Interviewer: How does a binder cover exposed aromatic rings while satisfying the charged and polar groups around them? That is the problem at this site on an RNA polymerase sigma factor from Cytophagales.

The target sequence: MKPNQLENVIKELHAEAYIWARQCCNFDACLAEDILQQVYLKILEGKARFNGQSSTKTWLFAVIRYTAIENFKKENHLFPLEESMDLIIEEEPEETVGSHEKLIQMLPEKQREVMLLVFYHGLTLEKSAEVMGIHIGTVRTHYDRAKKNLKTLILNKKAHEQAG

The starting 86-residue minibinder: MSRRELVREALEAIIELVEDEEVREEVEEYLRIVAEGEWPPRQSKLIGIRKRILRSAKPENREELRRQFDIIERTGLEAVLDGEGQ

Folding the sequences together gives this model.
């Protein structure tokens, strides 16, 4: 992608791309910024290419997701999880984090991802399947399960609030 | 009261607390979109508006603004889970 094409992508999509990067990085703002810089560099260097088959947003979200996963695989290989305070102590939500994202974070990974893509970013299930790199039928299953699990979590939260 | 009405009321409460005219106009446009047909509302746009509003808000208004944004997000999520707009 040429530099002026990337500039247009940033103008149009950076705010949503950052939210998605933070969601992929468990709301670690520094890591999310680093992931986005890596993504933009990959695009400038031609290592991530837009082929025109999907929307620019869907493609960018896929590159962000892939880059975040790649980074977590490297970090988890090098750092034992039981020693990380960052993995145990969740920071208070920043102003760019939705208030109910903690409930969605309680979902299994694939259920969480499809719910974030549909609910926060307005993607169709088809575009979500594209971002996640899995078949649409599998995405529909994860989405149905995510909705059922979230209903349970929300009802439990309401019962606690009413009892308090 | 319908979920759409709850979201509308929360947005109106936010508008009353926003002092920056340009930001208020953005919330008013989002309110029109919600009132005229987009349902449930797209949350990523709201999160961007939330950030600008909270950064510019008087400290005494920040907690009330957070509460109103929480109502919008919760109500929107419940609408999605119940199949509204499907």

Designer: The binder approaches it mainly with helices 3 and 4. Every structure here, and every gain, loss or tie, is computed rather than measured. Each trial modifies the reference, the best design so far, and only improvements carry forward.

Interviewer: Is Arg66→Ala likely to make the binder stickier?

Designer: No, likely unchanged. Arg66, on helix 4, only grazes target Glu95, and alanine makes no lasting contact. Some nearby contacts with target Ser99 also go, at no apparent cost.

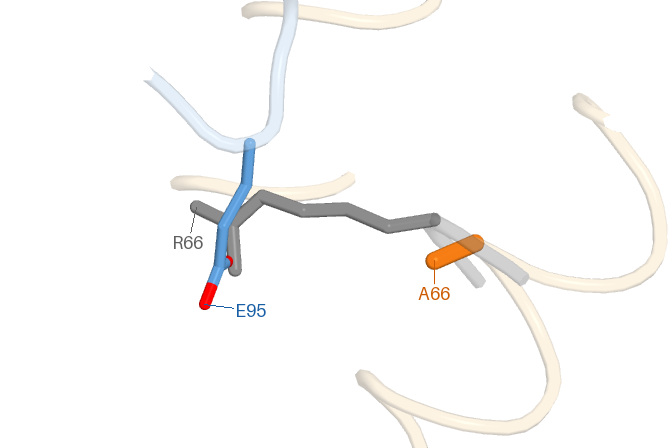
Arg66→Ala beside target Glu95, with the old side chain gray, the new one orange and the target's residues blue. Each close-up shows one of several predicted models, with close polar atoms joined by dashes; a bond that most other predictions lack is treated as absent in the text.

Interviewer: Tighter or looser binding after Asp70→Asn?

Designer: Neither, as modelled. Asp70, on helix 4, hydrogen-bonds to target Ser99, whereas the neutral amide just brushes it. That bond seems dispensable.

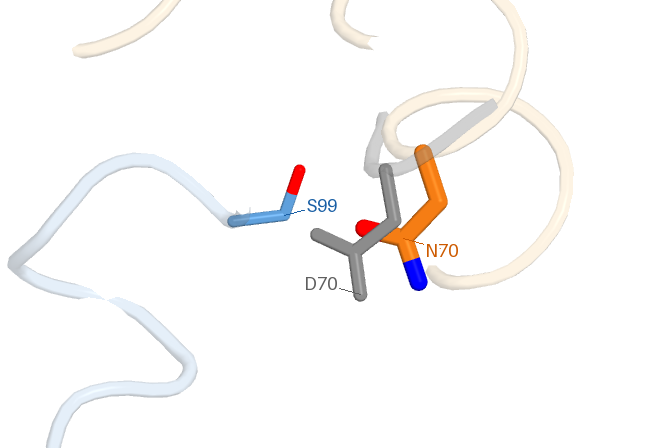
Asp70→Asn with target Ser99.

Interviewer: Explain briefly how Gln43→Leu, Ser44→Ala and Glu73→Asp together change binding.

Designer: They leave predicted binding as is. On helix 3, Leu43 still rests against target Phe119 and Tyr120. Ala44 gives up serine's hydrogen bond to target Glu16 but keeps the backbone pairing with Tyr120. On helix 4, the shorter Asp73 holds the target's Ser99 backbone but no longer reaches the aromatic pair.

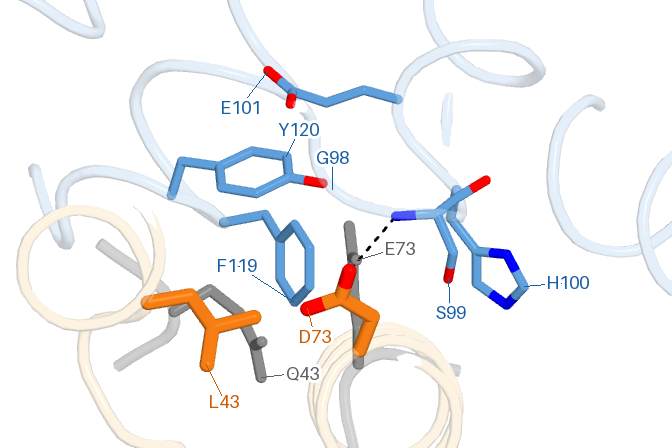
Glu73→Asp and Gln43→Leu with target Gly98, Ser99, Phe119 and Tyr120.

Interviewer: Is the Glu73→Ala variant predicted to bind more strongly?

Designer: No, it appears comparable. Hydrogen bonds to target Ser99 and Tyr120 vanish with the carboxylate. Binder Arg42 and Leu77 gain contacts with target His121 and Ile104, respectively, which may compensate.

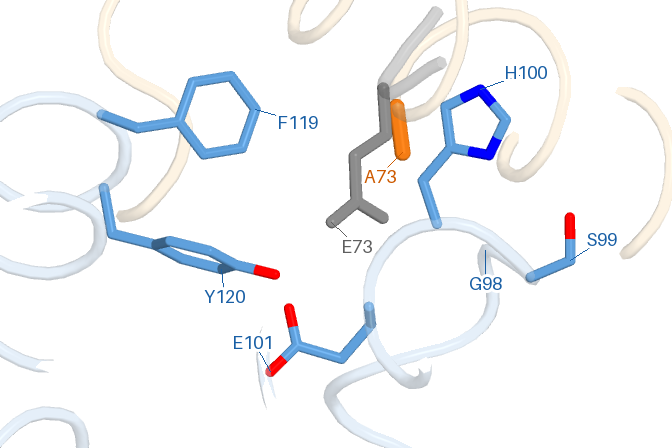
Glu73→Ala with target Ser99, Phe119 and Tyr120.

Interviewer: Is Val80→Phe likely to make it stickier?

Designer: No, likely unchanged. Valine, on helix 4, touches target Phe119, and the ring additionally reaches Met115, Val118 and Tyr143. The contacts don't explain why that broader hydrophobic coverage earns nothing. The starting design remains the reference.

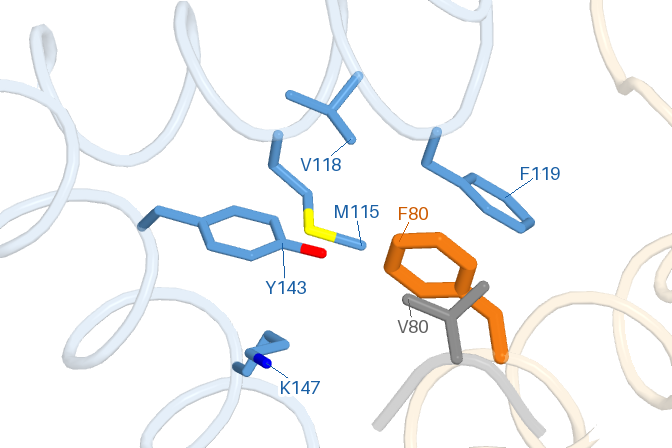
Val80→Phe with target Met115, Val118, Phe119 and Tyr143.

Interviewer: Tighter or looser after Arg42→Asn, Arg50→Asn and Asp70→Glu?

Designer: Tighter, by prediction, and this becomes the reference. Arg42, in a binder loop, sits near target Lys57, so neutral asparagine plausibly relieves repulsion. On helix 3, Asn50 drops arginine's hydrogen bond to the target's Val97 backbone. Glu70 only skims target Ser99, and binder Glu73 loses its bonds there too. No single mutation can take the credit.

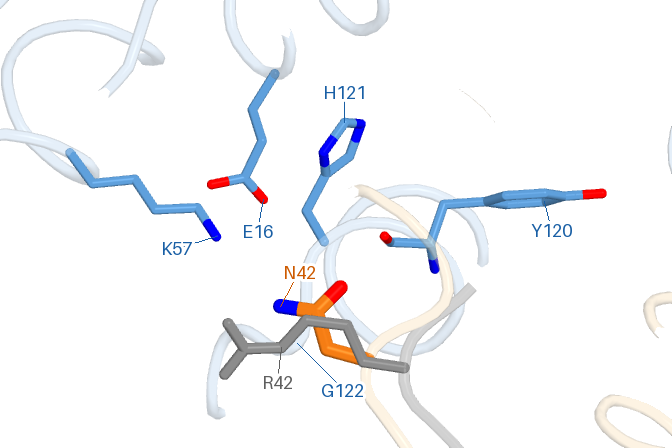
Arg42→Asn with target Glu16, Lys57, Tyr120 and His121.

Interviewer: How does Gln43→Val change binding?

Designer: It leaves modelled binding where it is. In this reference glutamine leans on target Phe119, and the compact, branched valine does the same job. Gln43 stays.

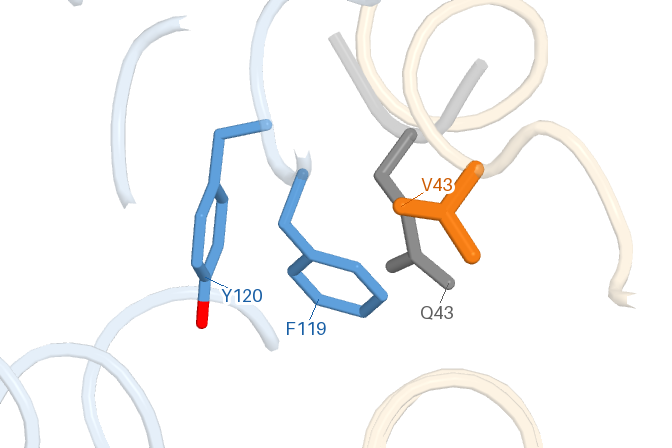
Gln43→Val with target Phe119 and Tyr120.

Interviewer: Is the Lys51→Arg variant predicted to bind more strongly?

Designer: Yes, it appears to, and it becomes the reference. Lysine, on helix 3, has no stable partner, and arginine merely grazes target His14. The benefit may be indirect: binder Ser44 gains a hydrogen bond to target Lys57, while binder Ile47 takes over from it in packing against target Glu16.

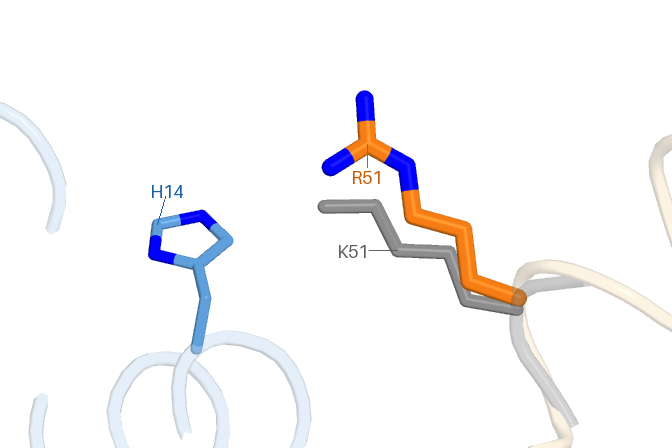
Lys51→Arg near target His14, with the old binder laid onto the new pose.

Interviewer: Is Asn50→Arg likely to make the binder stickier?

Designer: No, likely less sticky. Asparagine has no steady partner, while the restored arginine hydrogen-bonds to the target's Glu94 backbone. The pose shifts, however, and binder Ser44, Ile47 and Glu78 lose their respective contacts with target Lys57, Glu16 and His100. The new bonds apparently come at the price of a better arrangement, so Asn50 stays.

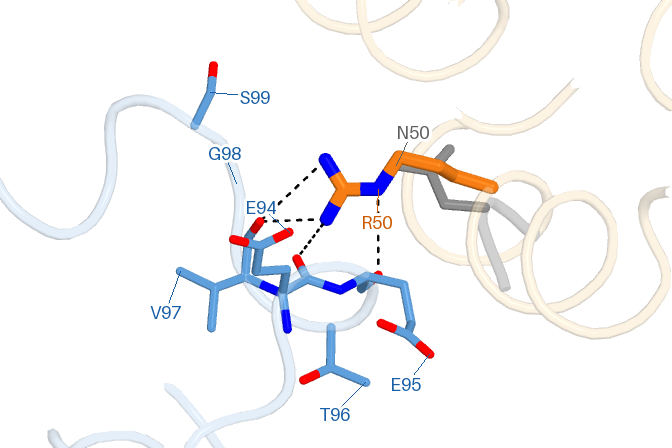
Asn50→Arg beside target Glu94 through Ser99, with the old binder laid onto the new pose.

Interviewer: Tighter or looser after Gln43→Leu alone?

Designer: Much looser, the prediction says. Glutamine now lies against target Phe119 and Tyr120, and leucine keeps only Phe119. Binder Ser44 also lets go of target Lys57, and Ile47 of Glu16. Leucine is tolerated in the earlier combination, where it still reaches Tyr120, so its effect seems to depend on its surroundings.

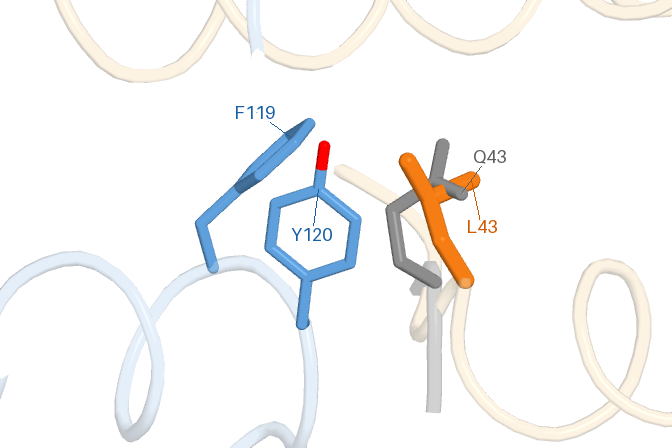
Gln43→Leu with target Phe119 and Tyr120.

Interviewer: Explain how Arg51→Thr, Leu77→Trp and Glu78→Thr change binding.

Designer: They erode predicted binding severely. In the reference, Leu77 on helix 4 nestles among target His100, Phe119 and Leu150. Its neighbour Glu78 hydrogen-bonds to His100 and forms a salt bridge with target Lys158, while Arg51 brushes target His14. Tryptophan may be too bulky, and threonine cannot supply either charge. The variant has no reliable pose, though, so these explanations are tentative.

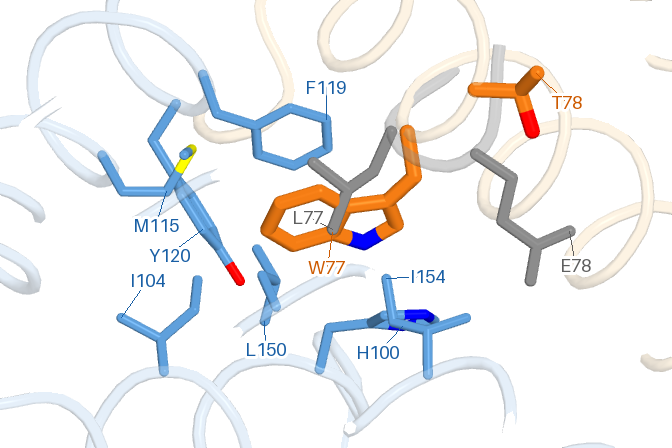
Leu77→Trp and Glu78→Thr with target His100, Phe119, Leu150 and Ile154.

Interviewer: Is the variant with Gly48→Tyr, Arg66→Lys and Gly76→Leu predicted to bind more strongly?

Designer: No, it appears to bind far more weakly. Tyr48 on helix 3 and Leu76 on helix 4 press on target Ala15 and Phe119, respectively, which the glycines hardly reach. Lys66 loses arginine's contact with target Glu95. Added bulk may unseat the helices, since binder Ser44, Ile47 and Glu78 again lose contacts, but the mutations' effects can't be separated.

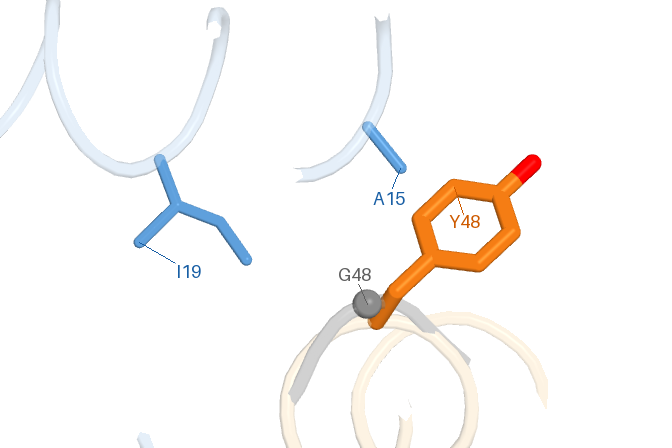
Gly48→Tyr near target Ala15 and Ile19, with the old binder laid onto the new pose.

Interviewer: Is Ser44→Asn likely to make it stickier?

Designer: No, likely far less sticky. Serine's small hydroxyl, able to donate and accept hydrogen bonds, links target Glu16 and Lys57. Asparagine keeps Glu16 and pairs backbones with target Tyr120, but loses Lys57, and binder Gln43 comes off Tyr120. The larger amide probably fits this junction poorly.

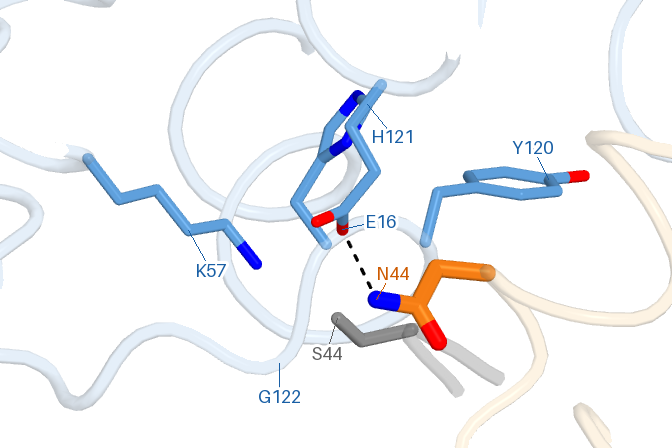
Ser44→Asn with target Glu16, Lys57, Tyr120 and His121.

Interviewer: Tighter or looser after Ser44→Ala, Glu73→Asp and Leu77→Val?

Designer: Far looser, as computed. Alanine cannot hydrogen-bond to target Glu16 or Lys57 through its side chain, and valine falls short of target Leu150, although Asp73 retains the bond to target Tyr120. Ala44 and Asp73 are tolerated in the earlier combination. That could implicate valine, or mean serine matters more now that it reaches Lys57.

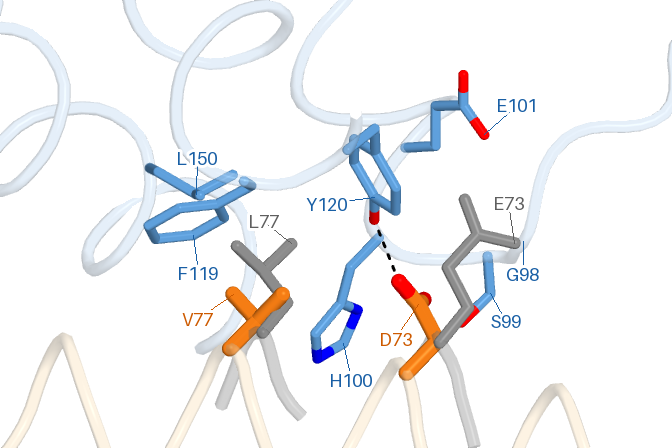
Glu73→Asp and Leu77→Val with target His100, Phe119, Tyr120 and Leu150.

Interviewer: Briefly, how does Gly48→His change binding?

Designer: It boosts predicted binding and becomes the reference. Glycine scarcely meets target Ala15, whereas histidine lies against target Glu16 and hydrogen-bonds to it. Its polar ring seems well suited to that carboxylate, and the other contacts survive.

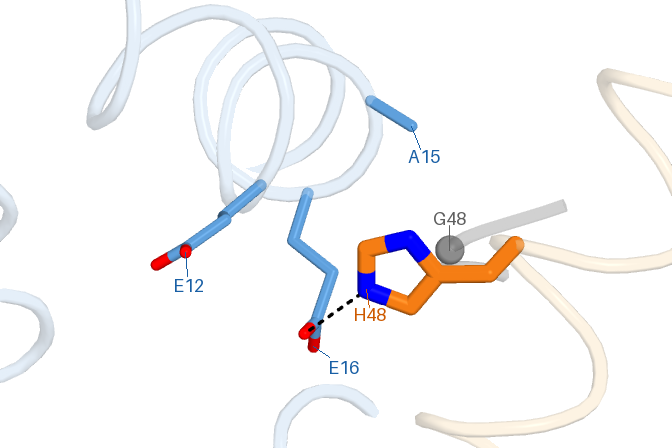
Gly48→His with target Glu12, Ala15 and Glu16.

Interviewer: Is the Gln43→Met variant predicted to bind more strongly?

Designer: No, it appears comparable. Methionine, flexible and similar in length to glutamine, preserves the packing against target Phe119 and Tyr120. This suggests that fit matters more here than the amide. Gln43 stays.

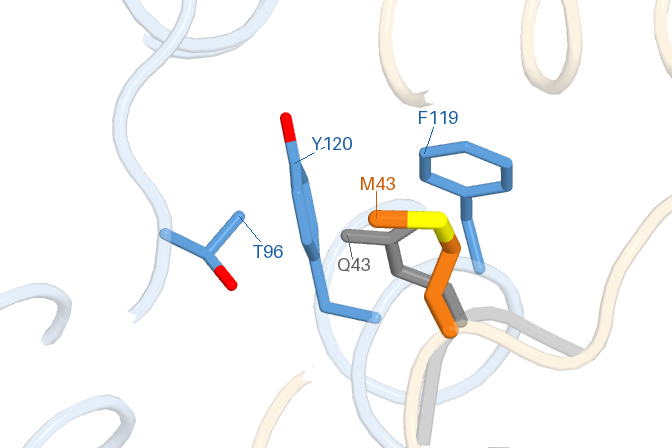
Gln43→Met with target Thr96, Phe119 and Tyr120.

Interviewer: Which design comes out best overall?

Designer: The one carrying Arg42→Asn, Gly48→His, Arg50→Asn, Lys51→Arg and Asp70→Glu. It is predicted to bind far better than the start, with a confidently modelled interface.

Its sequence: MSRRELVREALEAIIELVEDEEVREEVEEYLRIVAEGEWPPNQSKLIHINRRILRSAKPENREELRRQFEIIERTGLEAVLDGEGQ

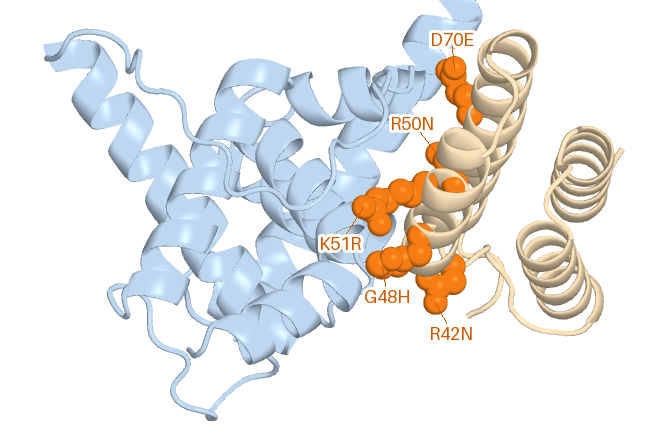
The final complex, with the target pale blue, the binder pale orange and side chains that differ from the start as orange spheres.

Interviewer: So what does this target want from a binder?

Designer: On helix 3, the predictions favor a small hydroxyl at 44 linking target Glu16 and Lys57, with histidine at 48 also bonding to Glu16. Hydrophobic Ile47 covers target Ala15, Ile19 and Tyr120, while glutamine or methionine at 43 spans Phe119 and Tyr120. Arginine is preferred over lysine at 51. Neutral asparagines at 42 and 50 are favored together with Glu70, which hydrogen-bonds to target Ser99 in the final model.

On helix 4, the favored design keeps Leu77, Val80 and Leu81 against the patch around target Phe119 and Leu150. Acidic Glu78 and Asp82 pair with target Lys158 and Lys151, though no trial isolates those salt bridges. Positions 66, 73 and 80 look tolerant, at least in the starting design.

The predictions disfavor asparagine at 44, arginine at 50 and, in the later setting, leucine at 43. They also disfavor the combinations that resize Leu77 or put bulky residues at both 48 and 76. Added contacts seem worthwhile only when the polar network around binder Ser44 stays intact.